# Nanobody variants against ribosomal protein L18

The target was 50S ribosomal protein L18 from Pentapetalae, and the sequence used may represent a single domain of it.

Target sequence: MMKSKYVLRVFLSAKHMTANVVEWNERRVVAEASTVEHAISNAFEWGRSCNEKAAESIGEVLAMRLKTEEPGARSGVHIDVENEIKKKGVECKEGIWAVINALRNRGVKVITDEDHNKGS

The site combined helices, strands and a loop, and the binder was a nanobody (VHH).

Starting nanobody: QVQLQESGGGLVQPGGSLRLSCAASGFTIIIYSMSWVRQAPGEGREWVSYIEAFEGDTYYADSVKGRFTIARDNVKNTLYLLMDSLKSDDTAVYYCARKQLATGPYSDLSGYRVWGQGTQVTVSS

Predicted structure:
């Protein structure tokens, strides 16, 4: 079985947070969740996009959709936290970590640049 | 395999009612937002109605507001469109579609990646 690479991306706008998982070789969005969805946005504070409760909900919904779309991705999703902040203009590290931790709590193995893949 | 299958179309008189069904397989419908979309003969696709994942807030095109109702049965994993007060302008093939992208307007059809085959509704006197 060929091993695919899956990457978690987190985006912040003035009003919304979005996270998705991309299969990198084909550049295909596998699953996505966003505060534009009302079931997620009830924890969103006005004027702040990095609300920790909203980010937790994003991670939970993303895990459910990932299980549906690509169960194999749950064994390894990569994110370079510092690079994502730089590339996407994300200002809130707490939101990114809330998404990561929610995914991990749902059984998704998330591998960060800070982990250096030491078995986390 | 993720699939959608519409049914329940047919011929009805103006003012009549019809219920369309969309059976989903390969995924659980409550975790995705979904729409009904229609295509009249010789025309492009027109968004009709939308139901959000989980909480199930509903939205309708102005042309069907007050006449159509979108609903979801999570046990049967089936989406419905209840159509009342049908007009000849409602004649179309009706599709159900699953929204893939969480962002973008619900009426933007480019955000929908899974589509059914469609069911014909004909409103004729």
């Amino acid at each position: 079985m060929m091993k695919s690479k899956y990457v978690l991306r987190v985006f912040l706008s003035a009003k919304h947070m979005t996270a998705n998982v991309v299969e990198w070789n084909e550049r295909r969005v596998v699953a996505e969740a966003s505060t534009v969805e009302h079931a997620i946005s009830n924890a969103f504070e006005w004027g702040r996009s990095c609300n920790e409760k909203a980010a937790e909900s994003i991670g939970e919904v993303l895990a459910m959709r990932l299980k549906t779309e690509e169960p194999g991705a749950r064994s390894g999703v990569h994110i370079d936290v510092e690079n994502e902040i730089k590339k996407k203009g994300v200002e809130c590290k707490e939101g990114i970590w809330a998404v990561i931790n929610a995914l991990r709590n749902r059984g998704v193995k998330v591998i960060t640049d800070e982990d250096h893949n030491k078995g986390s | 395999q993720v699939q959608l299958q519409e049914s329940g179309g047919g011929l009805v008189q103006p003012g009549g009612s019809l219920r369309l069904s969309c059976a989903a397989s390969g995924f659980t419908i409550i975790i995705y937002s979904m729409s009904w979309v229609r295509q009249a003969p010789g025309e492009g696709r027109e968004w009709v109605s939308y139901i959000e994942a989980f909480e199930g807030d509903t939205y309708y095109a102005d042309s069907v507001k007050g006449r159509f109702t979108i609903a979801r049965d999570n046990v049967k994993n089936t989406l419905y469109l209840l159509m009342d007060s049908l007009k000849s302008d409602d004649t179309a093939v009706y599709y159900c579609a699953r929204k893939q992208l969480a962002t973008g307007p619900y009426s933007d059809l480019s955000g929908y990646r899974v589509w059914g085959q469609g069911t014909q509704v004909t409103v004729s006197s």

Numbering runs sequentially along each chain rather than by an antibody scheme. The target's helices presented His38, Ala39, Val61, Met64, Arg65, Thr68 and Glu69. Its strands contributed residues including Thr18, Val29, Val30 and Glu32, and the loop added Val36 and Glu37.

Each variant was made from the best design so far and ranked against it. All structures and effects reported here come from a structural model and, though plausible, have not been checked by experiment.

## Trial 1: I31Y/Y59G

I31Y/Y59G was predicted to be severely damaging. In the binder's CDR1, Ile31 had rested against target Met64 and Arg65, while Tyr59 in CDR2 only grazed target His38. The variant could not be placed reliably. Crowding by the larger ring at position 31 was a possible cause, but the two mutations were not separated.

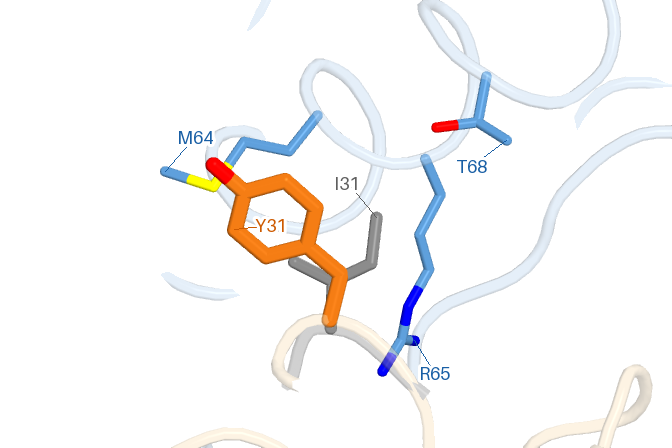
I31Y beside target Met64, Arg65 and Thr68, with the old side chain in gray, the new one in orange and target residues in blue. Here and below, any dashes link polar atoms that lie close in one sampled model; some don't hold up in repeat predictions, and the text doesn't count them.

## Trial 2: D57S

D57S was predicted to be advantageous and was carried forward. Asp57 in CDR2 had brushed target His38, and serine made no lasting contact, so the contacts did not explain the gain.

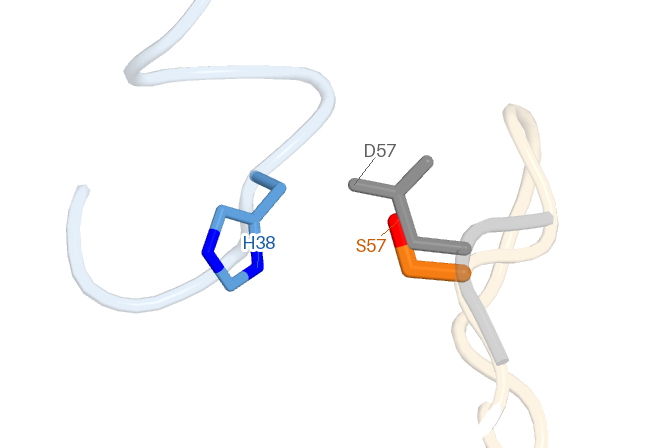
D57S near target His38.

## Trial 3: E55D/T103S

The prediction for E55D/T103S was advantageous, and both mutations were kept. In CDR2, Glu55 had leaned on target Ala39, whereas the shorter aspartate only skimmed Ala39 and His38. In CDR3, Thr103 had lain against target Thr18; serine instead hydrogen-bonded to target Glu32 through both backbone and side chain. Binder Ala102 lost contact with target Ala33. The new bonds may have outweighed the lost packing, although neither mutation was tested alone.

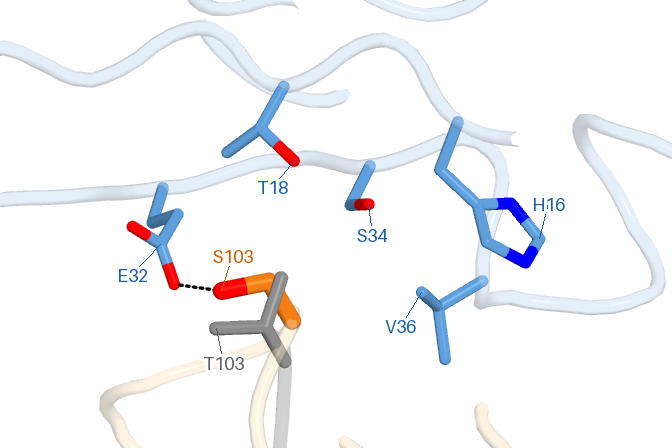
T103S with target Thr18, Glu32, Ser34 and Val36.

## Trial 4: Y32D/L101R

Y32D/L101R was predicted to be highly damaging. Binder Tyr32 had lain across target Arg65 and Thr68, hydrogen-bonding to Glu69 and the Arg65 backbone. Aspartate replaced all this with a salt bridge to Arg65. In CDR3, Arg101 kept leucine's contact with target Val29 and added a salt bridge to target Glu32, while binder Phe27 gained contact with target Thr68. The new charge pairs apparently could not make up for what the original side chains had supplied.

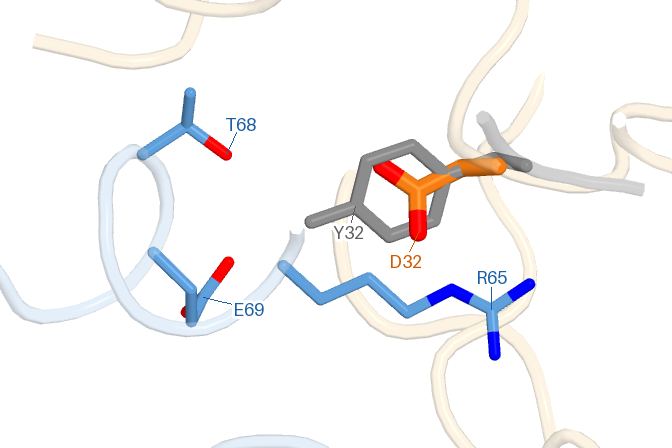
Y32D beside target Arg65, Thr68 and Glu69.

## Trial 5: S103T/S107D

S103T/S107D was predicted to be tolerated, ranking about level with the best design so far, and was not adopted. Binder Thr103 kept the side-chain hydrogen bond to target Glu32 but lost the backbone one, and binder Ala102 regained target Ala33. CDR3 position 107 had no stable contact before or after. Either small hydroxyl side chain seemed to serve at position 103.

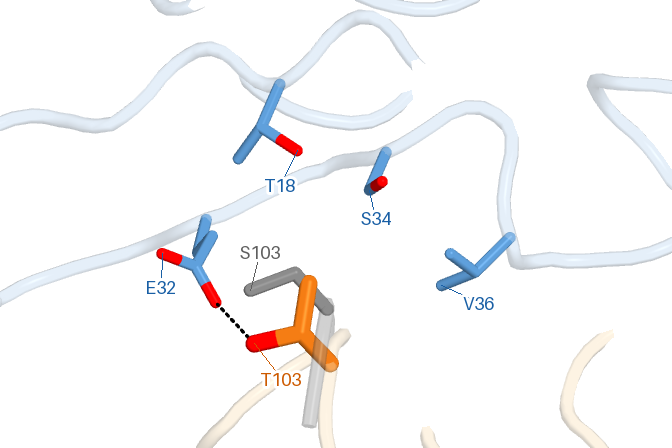
S103T among target Thr18, Glu32, Ser34 and Val36.

## Trial 6: L101H

On its own, L101H was predicted to be strongly damaging. Binder Leu101 had sat against target Val29; histidine lost that contact and only just reached target Glu32. A nonpolar side chain probably suited the valine better than a polar ring did.

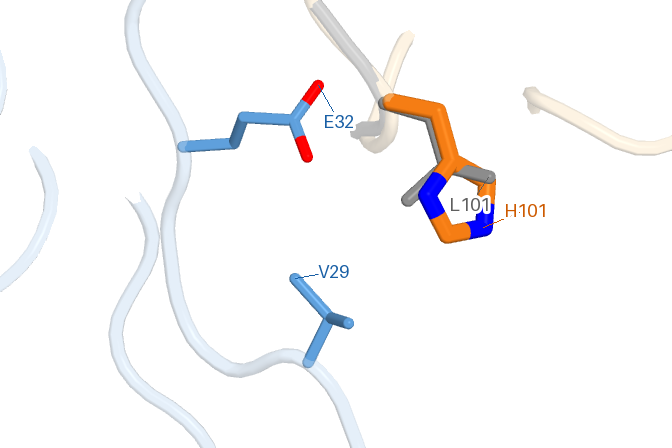
L101H with target Val29 and Glu32.

## Trial 7: E52R/Y59R

E52R/Y59R came out as damaging in the prediction. Glu52 in CDR2 had nestled against target His38, hydrogen-bonding to its side chain and backbone. Arginine moved to target Glu37, touching it and bonding to its backbone. Binder position 59 lost its faint contact with His38, and binder Phe54 left target Ala39, although Ala102 in CDR3 gained target Ala33. Replacing an acceptor with a long donor at position 52 was the likelier cause.

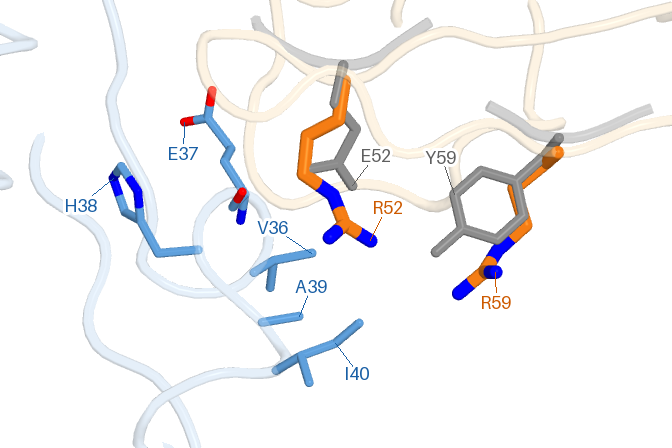
E52R/Y59R near target Glu37, His38 and Ala39.

## Trial 8: E52G/F54S

E52G/F54S was predicted to be severely damaging. Glycine removed the binder side chain that held target His38, and serine removed the CDR2 ring that covered target Ala39, Val61 and Met64. No dependable arrangement of the complex emerged, plausibly because polar and hydrophobic anchors were lost together.

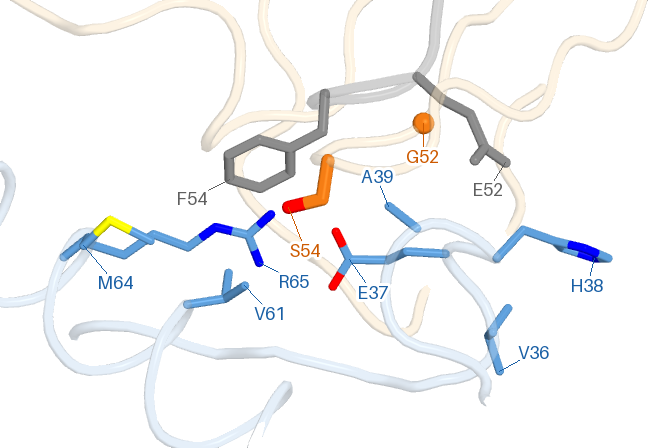
E52G/F54S with target His38, Ala39, Val61 and Met64.

## Trial 9: G26Q/E52H

A damaging effect was predicted for G26Q/E52H. CDR1 position 26 grazed target Thr68 as either residue. Binder His52 lay against target Glu37 and His38 without glutamate's hydrogen bonds, and binder Ala102 picked up target Ala33. Together with trial 7, this suggested that touching the target here was no substitute for bonding to His38.

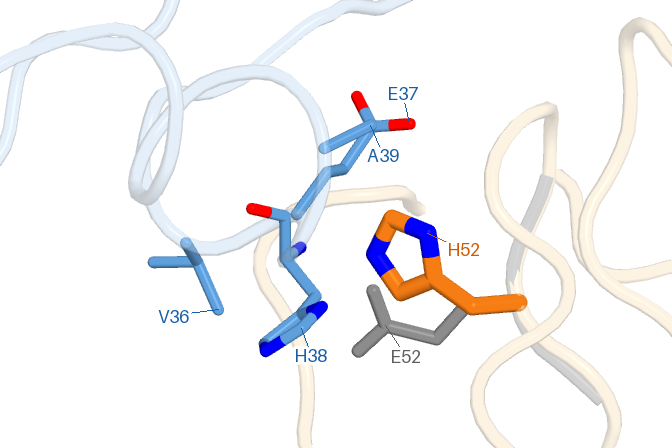
E52H beside target Glu37, His38 and Ala39.

## Trial 10: I31N/F54E

I31N/F54E was predicted to be very damaging. Binder Ile31 and Phe54 had both contacted target Met64, and their replacement left no trustworthy placement. An amide and a carboxylate were probably poor partners for this largely nonpolar patch, since both are costly to remove from water.

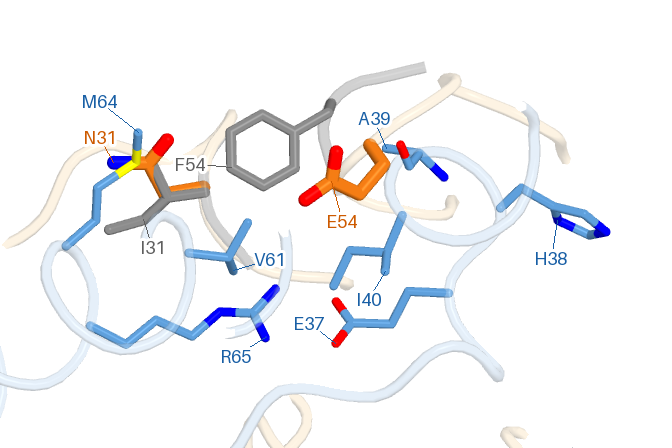
I31N/F54E laid onto the earlier design's pose, with target Ala39, Val61, Met64 and Arg65.

## Trial 11: Y32G

The single mutation Y32G was predicted to be severely damaging. Without the binder's tyrosine side chain, which had engaged target Arg65, Thr68 and Glu69, the nanobody's position became uncertain. Its pairing of a broad ring with a hydroxyl appeared central to recognizing this helix, consistent with trial 4.

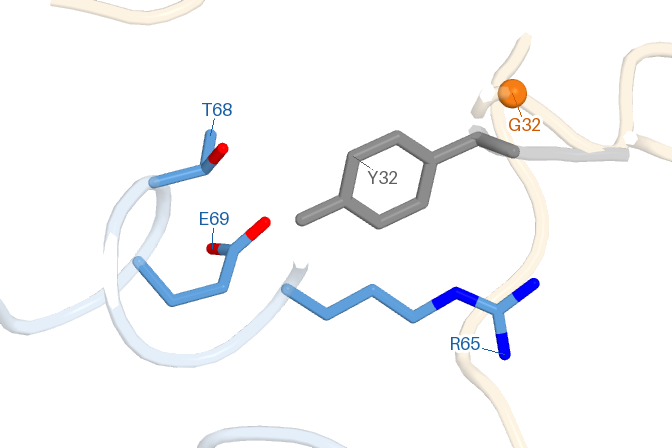
Y32G superposed on the earlier design's pose, beside target Arg65, Thr68 and Glu69.

## Trial 12: S57L/R98G

For S57L/R98G, the predicted effect was strongly damaging. In the best design so far, Ser57 at most brushed target His38, whereas Arg98 in CDR3 formed a salt bridge with target Glu69. The variant had no reliable fit. Losing the charge pair was the more obvious explanation, though a contribution from leucine could not be excluded.

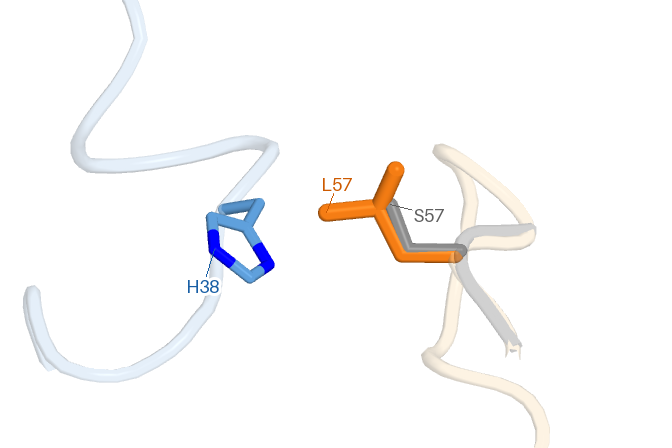
S57L laid onto the earlier design's pose, near target His38.

## Trial 13: F54Y/Q100Y

F54Y/Q100Y was predicted to be damaging. Binder Tyr54 retained target Ala39 and Val61 but lost Met64. In CDR3, Gln100 had hydrogen-bonded to the backbone of target Val29 and Val30, whereas tyrosine simply rested on Val29. Binder Tyr32 gained packing with target Glu69, and binder Arg113 bonded to the Val29 backbone but approached the like charge of target Arg28. Lost packing, lost bonds or repulsion could each have contributed.

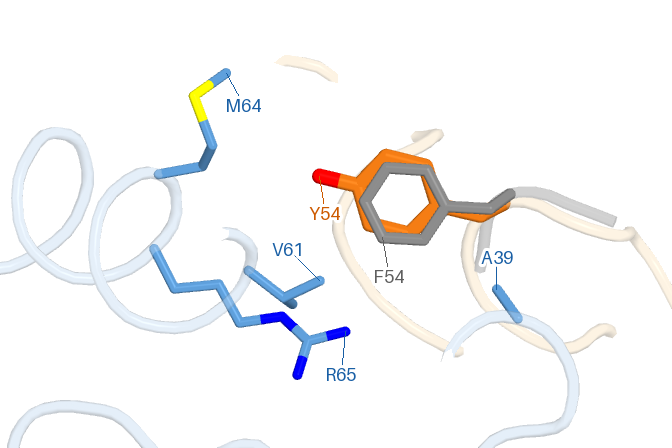
F54Y with target Ala39, Val61, Met64 and Arg65.

## Trial 14: A102P/S103R

A102P/S103R was predicted to be advantageous and became the best design so far. Binder Pro102 kept alanine's contacts with target Glu32 and Glu37 but lost the backbone hydrogen bond to Glu32. Binder Arg103 exchanged serine's hydrogen bonds for a salt bridge to Glu32 and lay along target Thr18, Glu32 and Val36. Elsewhere, binder Asp55 settled against target Ala39, and binder Gln100 lost its bond to target Val30.

Arginine's reach and charge plausibly suited this acidic surface, and proline may have stiffened CDR3. Their separate contributions remained unknown.

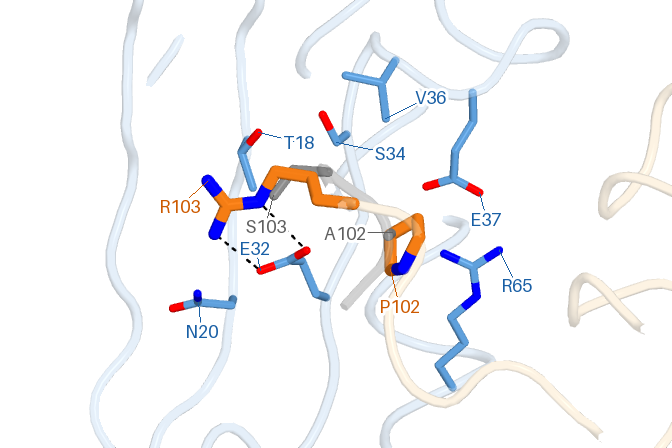
A102P/S103R among target Thr18, Glu32, Val36 and Glu37.

## Trial 15: A53W/Q100W

The prediction for A53W/Q100W was severely damaging. Ala53 in CDR2 had lightly touched target Glu37 and Arg65, and binder Gln100 by now hydrogen-bonded to target Glu69. The variant could not be positioned with confidence, perhaps because one or both tryptophans were too bulky.

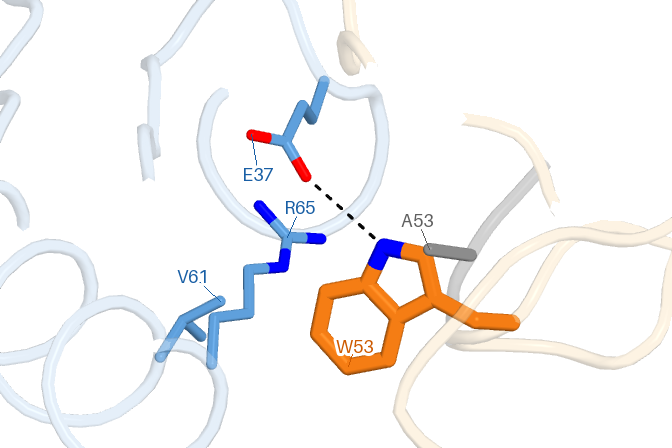
A53W near target Glu37, Val61 and Arg65.

## Trial 16: F54T

F54T alone was predicted to be highly damaging. Binder Thr54 still reached target Ala39 but lost Val61 and Met64. The small side chain seemed unable to span the hydrophobic patch as phenylalanine had.

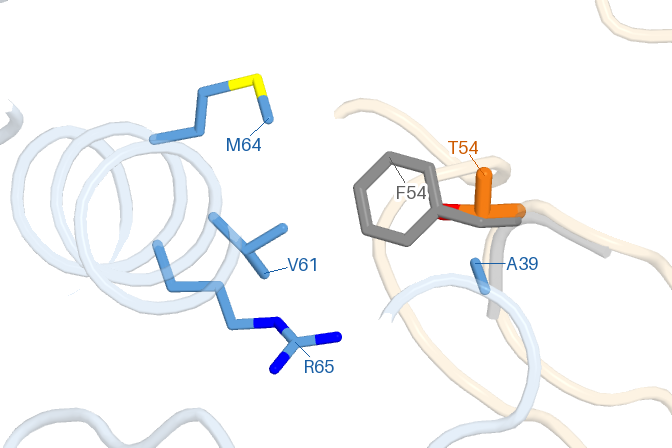
F54T with target Ala39, Val61, Met64 and Arg65.

## Trial 17: I31Y/L101G

I31Y/L101G was predicted to be strongly damaging. Binder Tyr31 kept its contact with target Met64 and its backbone hydrogen bond to Arg65, but no longer packed against that arginine. Binder Gly101 lost target Val29. Binder Tyr32 shifted its packing from target Thr68 to Glu69, and binder Arg103 lost packing with target Glu32. Given trials 1 and 6, either mutation could have been responsible.

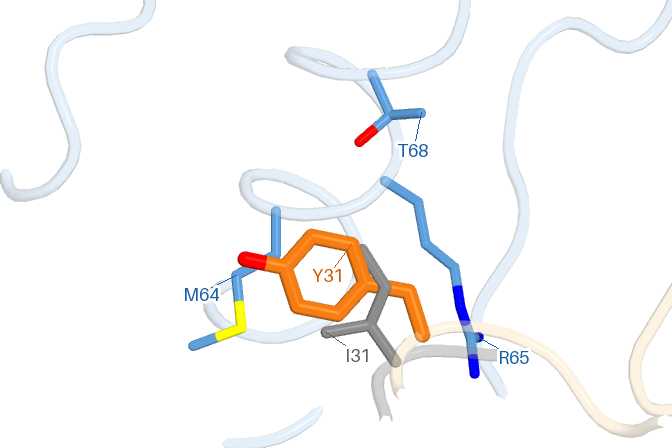
I31Y beside target Met64, Arg65 and Thr68.

## The best design overall

The variant from trial 14 ranked highest, far above the start, and its interface was predicted with confidence. Relative to the starting nanobody, it carried E55D/D57S/A102P/T103R.

Final nanobody: QVQLQESGGGLVQPGGSLRLSCAASGFTIIIYSMSWVRQAPGEGREWVSYIEAFDGSTYYADSVKGRFTIARDNVKNTLYLLMDSLKSDDTAVYYCARKQLPRGPYSDLSGYRVWGQGTQVTVSS

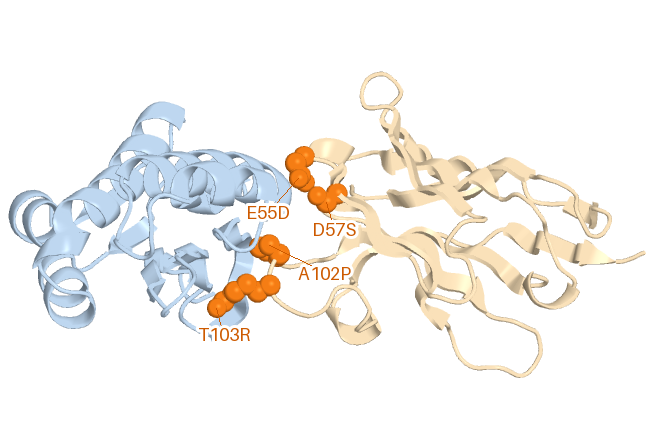
The final complex, with the target in pale blue, the binder in pale orange and side chains that differ from the start as orange spheres.

## What this target wants from a binder

On the helices, the predictions favored nonpolar coverage: binder Phe54 across target Ala39, Val61 and Met64, and binder Ile31 against Met64 and Arg65. Around that patch they favored specific polar partners, namely binder Tyr32 over target Arg65 and Thr68 with a hydrogen bond to Glu69, binder Arg98 and Gln100 toward the same glutamate, and binder Glu52 toward target His38.

Along the strands, they favored binder Leu101 on target Val29 and the binder's Pro102 and Arg103 together at target Glu32. At the binder's rim, serine was preferred to aspartate at position 57.

The clearest changes to avoid, each tested alone, were removing the ring at binder position 32 or 54 and putting histidine at 101. Paired mutations also argued against losing the charges of Glu52 or Arg98, making positions 31 and 54 polar, or placing large aromatics at 31, 53 or 100. New salt bridges did not rescue a variant that had given up the binder's Tyr32, so the predictions favored adding charge pairs while keeping the existing anchors intact.